# Designing a minibinder against a DUF2147 protein

The target was a DUF2147 domain-containing protein from Xanthomonadales. Its site combined several strands, a short helical stretch and nearby loops, and the binder was a 76-residue miniprotein.

Target sequence: MRSYTFLFAAFAAFCAAPAFAADTTPVGSWTTFTEDNKPKSHVEISENGGILSGKVTEIMISEKGPNPVCELCEGEFHNKPVLGMTILQNFKKSGDDTWEGGTCLKPQNGKVYKCKMRLVDGGKKLEVRGFIGFALLGETQVWQRVTP

Starting binder: QSREEKLEELKEMFKALVEFYEGFLSPLESKRQALETLQKLANEFEELGGENDEEYKKLKARFEQNKKEYREEAAQ

A model of the two together, with the target as the first chain:
């Protein structure tokens, strides 16, 4: 007759969570995407006095060649290079993960839209939503944080 | 609010939604909802007597073309 002896080893499960620095603001560098999810550009978001703005720092895909300008922009941005252009302005924190009151410039058509931002995926992704409030309509892009 | 102020408000809303449609909207359902709202704005603007406004006529022509293109896209 074989005896079965059960040894219960109490494993102290070390939940050594990896030390992730959760990014809590949109400040930093972001990859934007084409509608078919190809990396299109980098946008750097910075903060000054609690106000966020963002500028184009790299262009990987351009339908208008390697050095596009904003032909359809009005005012000071008319015919200016898209590289280095401030396309996000005047965002202020409105909630734990939300920034509102800002605008987005779309260089492809030169138009400025009301926009808001929300951090998602532990700060790894940024939802950028252009909207028109009286019509209850909007479109959301999801940007990916650039990690060194 | 005066009639002139209401006409200007409606024209600004109509312009903004035409531009948003053309520059941002992609899903057919979002386009359909925008076109429905644009039709309501057009009706109200014209009921108030604004139909001969030159800027509005240009915006209305863009709206009518956008409706035609939407119907073609939705039929595919």
């Amino acid at each position: 007759m074989r005896s079965y002896t059960f040894l219960f080893a109490a494993f102290a499960a070390f939940c050594a969570a990896p030390a992730f620095a959760a990014d809590t603001t949109p400040v930093g560098s972001w990859t934007t995407f084409t509608e078919d999810n190809k990396p299109k550009s980098h946008v750097e978001i910075s903060e000054n006095g609690g106000i966020l703005s963002g500028k184009v720092t790299e262009i990987m895909i351009s339908e208008k060649g390697p050095n596009p300008v904003c032909e359809l922009c009005e005012g000071e941005f008319h015919n200016k290079p898209v590289l280095g252009m401030t396309i996000l302005q005047n965002f202020k924190k409105s909630g734990d993960d939300t920034w509102e009151g800002g605008t987005c410039l779309k260089p492809q058509n030169g138009k400025v839209y009301k926009c808001k931002m929300r951090l998602v995926d532990g700060g790894k992704k940024l939802e950028v939503r252009g909207f028109i409030g009286f019509a209850l309509l909007g479109e959301t892009q999801v940007w990916q944080r650039v990690t060194p | 609010q005066s009639r002139e102020e209401k006409l200007e408000e409606l024209k600004e809303m109509f312009k903004a939604l035409v531009e948003f449609y053309e520059g941002f909207l992609s899903p057919l359902e979002s386009k359909r909802q925008a076109l429905e709202t644009l039709q309501k704005l057009a009706n109200e603007f014209e009921e108030l007597g604004g139909e001969n406004d030159e800027e509005y006529k240009k915006l209305k022509a863009r709206f009518e073309q956008n409706k035609k293109e939407y119907r073609e896209e939705a039929a595919q």

All structures and binding effects described here were computed rather than measured.

The site offered hydrophobic side chains, including target Y113, I132, F134 and L137, alongside the charged K106 and E139. The starting binder met them with helix 1, the following loop and a little of helix 2.

## The helices and the hydrophobic patch

The first variant carried M13->Q/T37->V. Binder M13, in helix 1, had rested on target F134, while T37, in helix 2, had made no lasting contact. The pair was predicted to be beneficial and became the best design so far. Q13 still lay against F134, V37 grazed target A135, and binder S26 gained a backbone hydrogen bond to target E139. Valine may have suited the nonpolar surroundings, but neither mutation was tested alone.

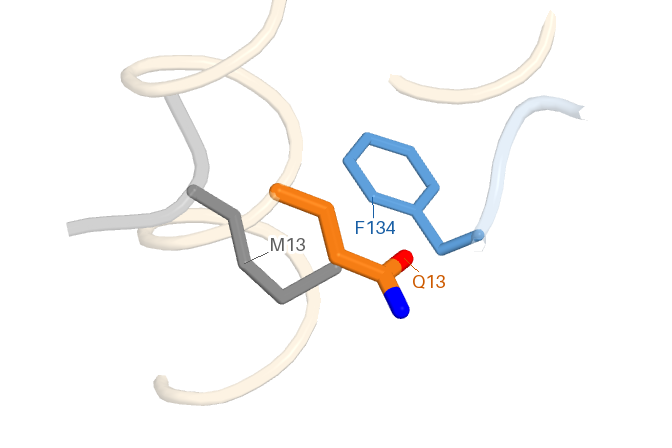
M13->Q beside target F134, with the old side chain in gray, the new one in orange and target residues in blue. Each close-up shows one of several predicted models, with close polar atoms joined by dashes; the description keeps to bonds found in a majority of the models.

Next came L17->F/F24->I, both in helix 1. L17 had touched target I132, F134 and A135, and F24 had touched target Y113, G130 and E139. This variant was expected to be a much weaker binder, and no reliable pose emerged. Crowding at 17 or loss of the ring at 24 could have been responsible.

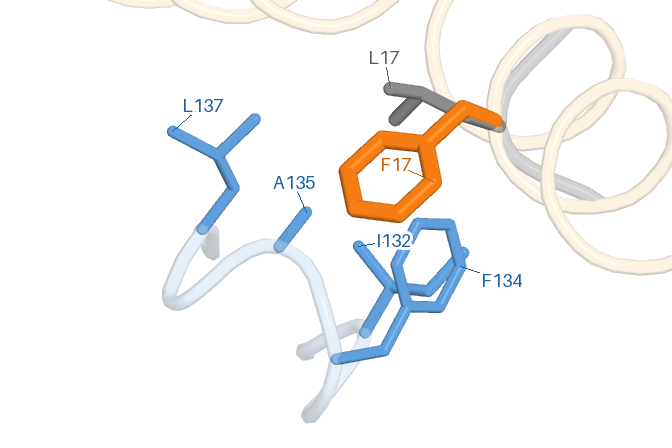
L17->F laid onto the earlier pose, with target I132, F134, A135 and L137.

L17->I/Q33->A changed the same leucine along with a helix 2 glutamine that had leaned on target L137. Predicted to be beneficial, both mutations were carried forward. I17 traded target I132 for L137, which A33 only brushed. Binder A16 now met target F134 and binder A34 met L137, while binder L41 left F134. The helices seemed to have settled differently around the patch.

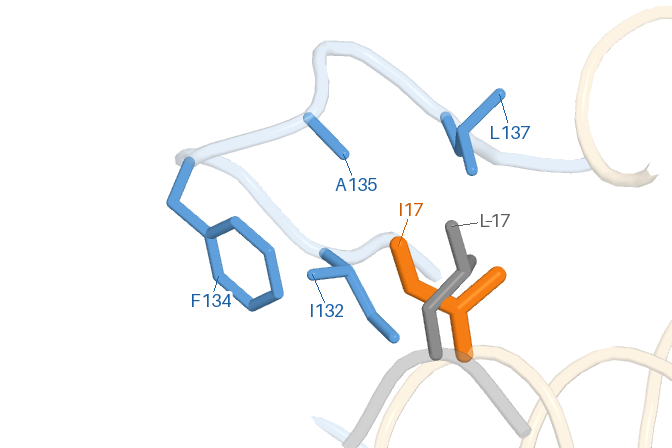
L17->I among target I132, F134, A135 and L137.

A34->V enlarged the helix 2 alanine that now sat against target L137. The mutation was predicted to be strongly deleterious, leaving no dependable model of the complex. There was probably too little room for a branched side chain, and valine also favors helices less than alanine does.

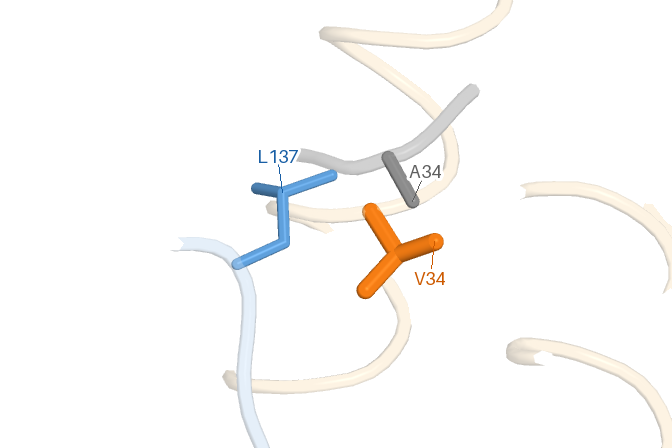
A34->V next to target L137.

## The loop and its flanking helices

F24->G removed the ring that had covered target Y113, G130 and E139. The result was expected to be a weaker binder than the best design so far. G24 only skimmed target K106 and E139, and hydrogen bonds from binder G23 to target N109 and from binder S26 to target E35 disappeared. New salt bridges, from binder E19 to target K111 and binder K31 to target E35, apparently could not replace the lost packing.

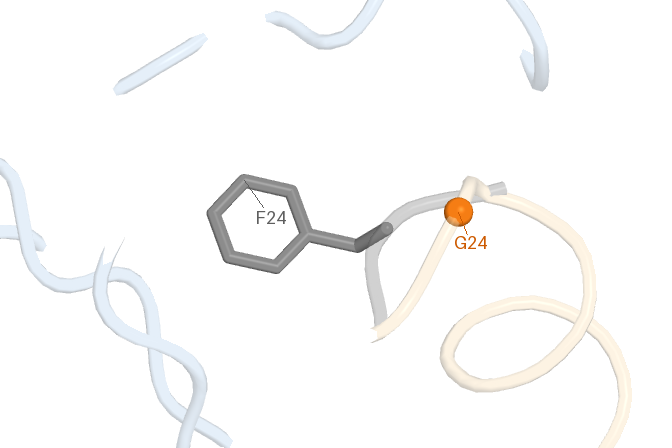
F24->G with the old binder laid onto the new pose, and no target residue near enough to draw.

In S26->A/A34->V, the loop serine had hydrogen-bonded to target E35 and, through its backbone, to E139, while A34 had contacted target L137. The prediction was strongly deleterious, with no trustworthy pose. Since A34->V had done the same alone, this revealed little about the serine.

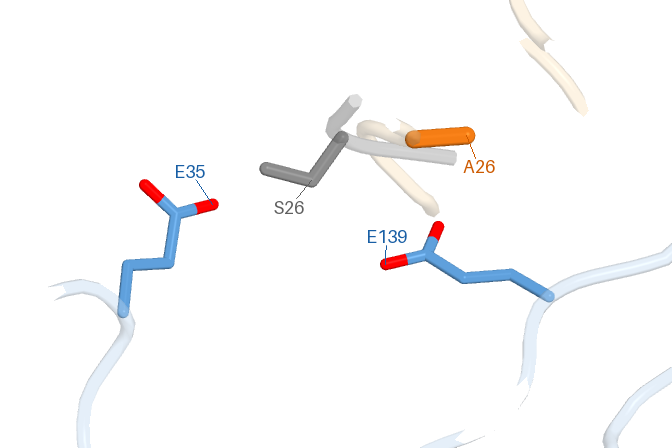
S26->A laid onto the earlier pose, with target E35 and E139.

Q13->Y/F20->M altered helix 1, where Q13 had touched target F134 and F20 had nestled among target Y113, G130, F131, I132, L137 and G138. Much weaker binding was expected, and the binder could not be placed with confidence. Flexible methionine may have filled the phenylalanine's space poorly, though the tyrosine could also have contributed.

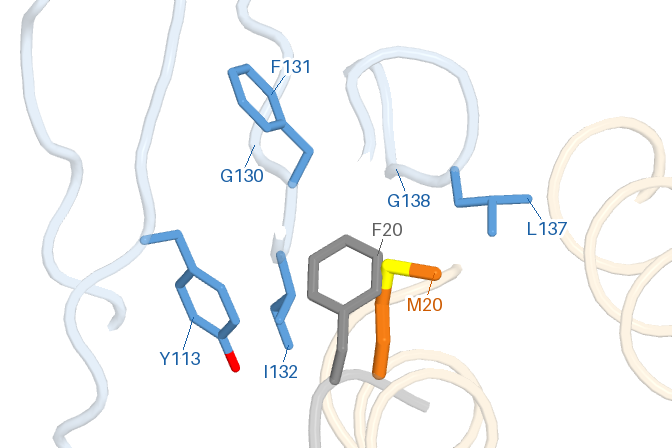
F20->M among target Y113, G130, F131, I132, L137 and G138.

Two alanines changed in A16->G/A33->E: A16, in helix 1, had rested on target F134, and A33 had brushed target L137. Together the mutations were predicted to be strongly deleterious. G16 left F134 and scarcely reached target I132, while E33 remained at the edge of L137. Glycine could have loosened the helix, and glutamate put a charge beside a nonpolar surface.

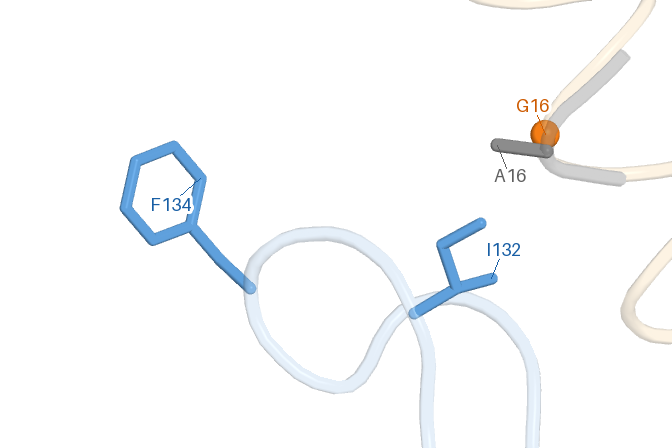
A16->G near target I132 and F134.

L25->K replaced a loop leucine that had only lightly touched target G138 and E139. This was expected to be a far weaker binder. K25 lay against target E35, binder S26 lost its hydrogen bond to that residue, binder G23 lost its bond to target N109, and binder P27 left target E139. Other contacts formed, including a salt bridge from binder E19 to target K111. The leucine may have helped shape the loop, but the contacts alone did not explain so large an effect.

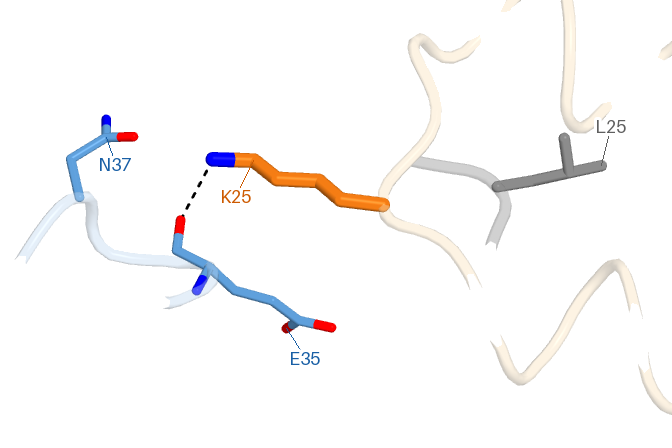
L25->K with the old binder laid onto the new pose, near target E35 and N37.

S26->A/A33->R revisited the serine bonded to target E35 and E139 and the alanine beside target L137. The combination was predicted to be highly deleterious. R33 hydrogen-bonded to the backbone of target L136, but A26 kept neither of the serine's bonds, and binder V37 lost a contact with L137. Either the missing hydroxyl or the bulky arginine could have unsettled the fit.

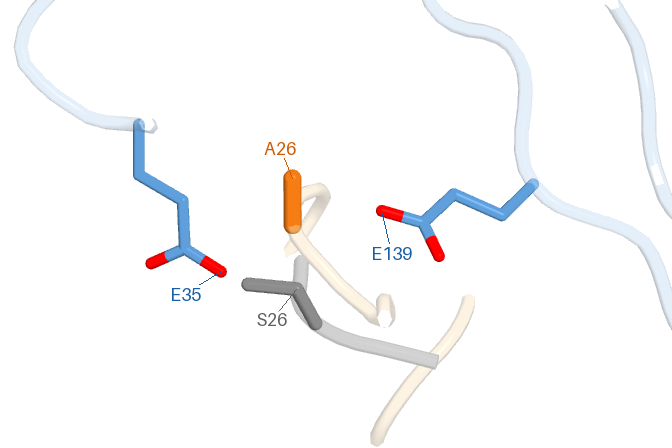
S26->A beside target E35 and E139.

## Around target E139

P27->K exchanged a loop proline that had rested on target E139. It was predicted to be strongly beneficial and became the best design so far. K27 kept that contact, adding a backbone hydrogen bond to E139 and a hydrogen bond to the backbone of target T140. Binder S26 and S30 also gained hydrogen bonds to E139. Proline lacks a backbone NH, so replacing it probably supplied a missing donor and let the loop close around the glutamate.

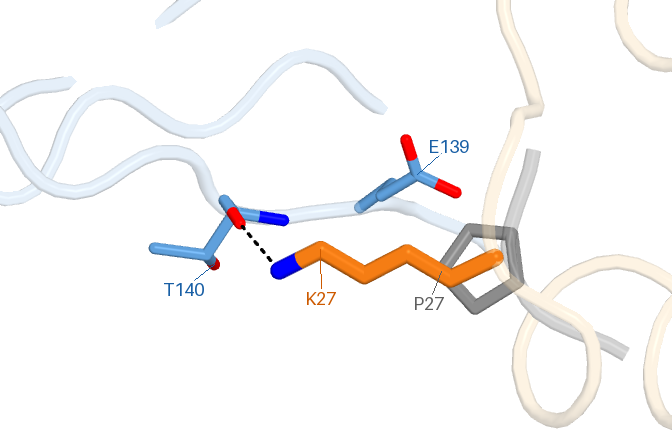
P27->K with target E139 and T140.

F24->W/S26->N changed the ring on target Y113, G130 and E139, and the serine that now touched target E35 and bonded to E139. The pair was predicted to be roughly neutral and was not kept. W24 reached further, to target C104, C115 and Q141, and hydrogen-bonded to the backbone of E139. N26 kept the backbone bond to E139 but lost the side-chain one. Gains and losses may have canceled.

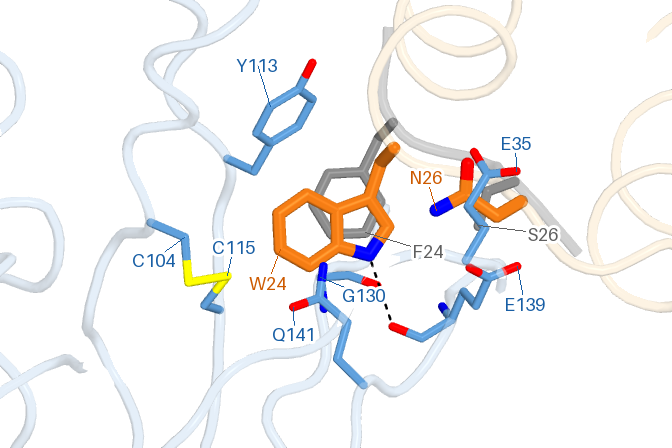
F24->W/S26->N with target E35, C104, Y113, C115, G130, E139 and Q141.

S30->K replaced the helix 2 serine that had hydrogen-bonded to target E139. A weaker binder was expected. K30 still touched the glutamate but formed neither a hydrogen bond nor a salt bridge, suggesting that a short, well-placed donor mattered more than an opposite charge.

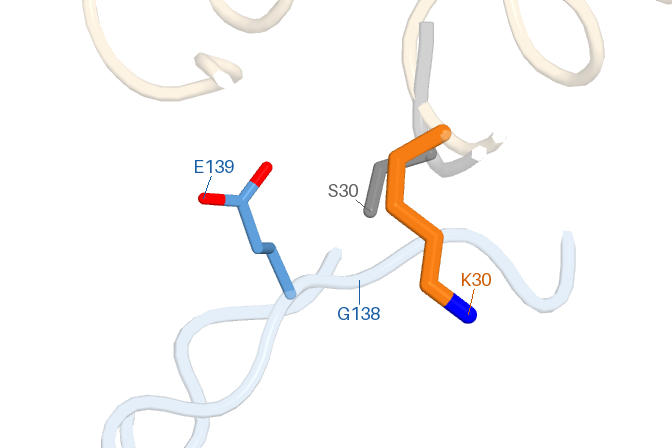
S30->K near target G138 and E139.

F24->H/L25->R changed the ring over target Y113 and the neighboring leucine, which now lay on target E139. This variant was predicted to be severely deleterious and gave no credible pose. A positive charge at 25 had already fared badly as lysine, and the more polar histidine may have added to the cost.

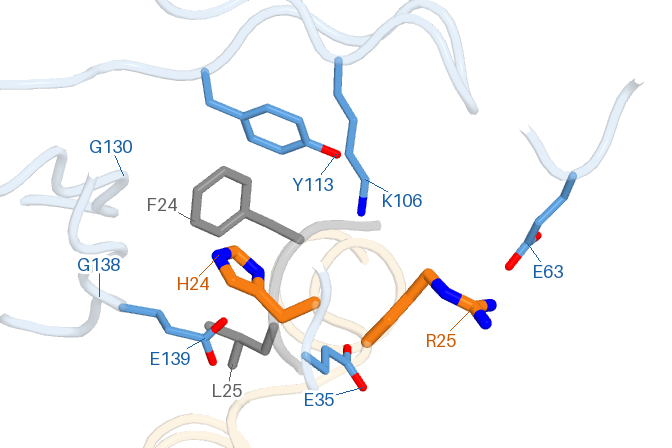
F24->H/L25->R laid onto the earlier pose, with target E35, E63, K106, Y113, G130, G138 and E139.

F24->V/K27->R paired a change to that same ring with one to the lysine bonded to target E139 and T140. The prediction was deleterious. V24 retained only target Y113, which binder F20 no longer touched, and R27 held on to E139 but lost T140. Reduced packing and the missing hydrogen bond were both plausible causes.

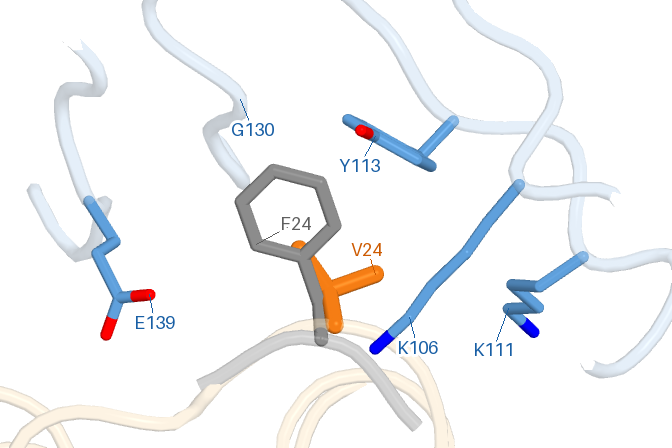
F24->V with target K106, K111, Y113, G130 and E139.

## Helix 1 against the strands

F20->R/F24->I replaced both phenylalanines that had covered the strands around target Y113 and G130. The variant was expected to be a much weaker binder and found no convincing placement. Burying arginine among nonpolar residues was probably costly, as was shrinking the side chain at 24.

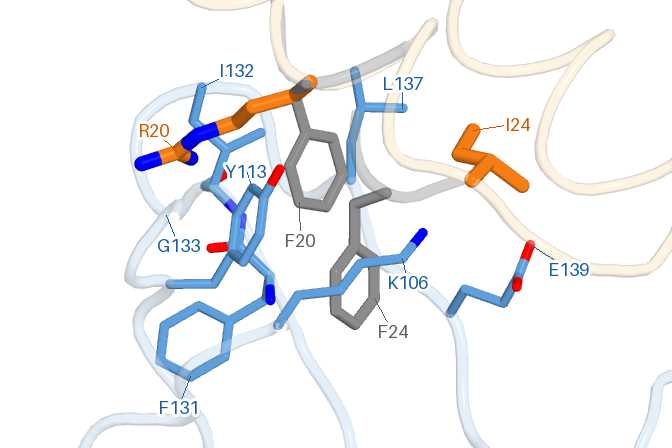
F20->R/F24->I laid onto the earlier pose, with target K106, Y113, F131, I132, G133, L137 and E139.

In F20->M/A33->V, the old residues were the ring between target Y113 and L137 and the alanine skirting L137. These mutations were predicted to be strongly deleterious. M20 lost target G130 and L137, V33 pressed against L137, and binder I17 shifted from target A135 to I132. Both variants containing M20 had fared poorly, pointing to a need for the ring, although neither isolated it.

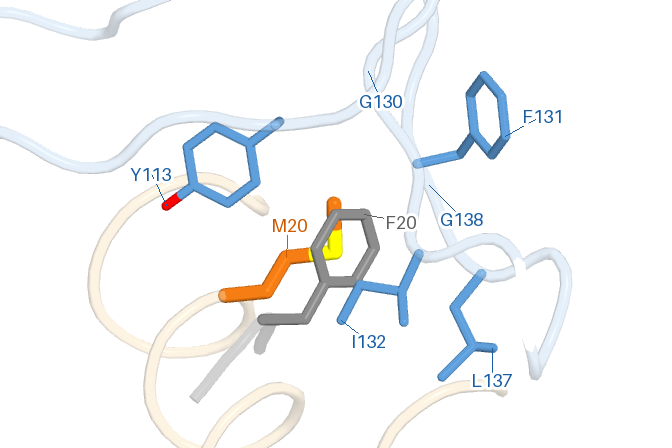
F20->M with target Y113, G130, F131, I132, L137 and G138.

G23->W/S26->R enlarged two small residues. G23, at the end of helix 1, had made backbone hydrogen bonds to target K106, N109 and Y113, and S26 had bonded to target E139. The outcome was an expected weaker binder. W23 lay on target Q108 and N109 without the glycine's bonds. R26 reached the backbone of target F33 but came close to the like-charged target K106, and binder K27 lost its bond to target T140. The added bulk likely displaced the close polar contacts.

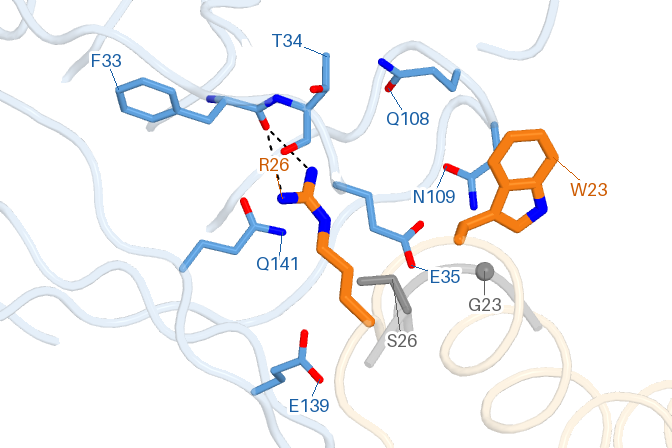
G23->W/S26->R with target F33, T34, E35, Q108, N109, E139 and Q141.

## The whole interface

The best design overall carried M13->Q/L17->I/P27->K/Q33->A/T37->V. It was expected to be a much stronger binder than the starting design, and its interface was modelled with confidence.

Final binder: QSREEKLEELKEQFKAIVEFYEGFLSKLESKRAALEVLQKLANEFEELGGENDEEYKKLKARFEQNKKEYREEAAQ

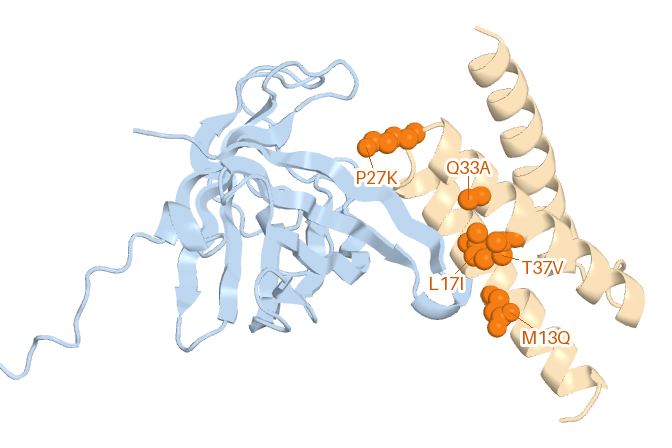
The final complex, with the target in pale blue, the binder in pale orange and the changed side chains as orange spheres.

On the hydrophobic patch, the predictions favored phenylalanine at binder position 20 and a large aromatic side chain at 24, over target Y113 and G130. Around target F134 and L137, they favored compact nonpolar residues: A16, I17, A33, A34 and V37, with Q13 alongside. Of these compact residues, only A34 was tested alone, and even valine was poorly tolerated in its place.

At the polar edge, they favored hydrogen bonds to target E139 from serines at binder positions 26 and 30 and from a free backbone NH at 27, where lysine also reached target T140. Glycine at 23 and leucine at 25 completed the preferred turn. The predictions argued against proline at 27, small residues at 24, bulk at 34 and charges on the hydrophobic patch, and against placing lysine at 25 or 30 simply because a target glutamate lay nearby.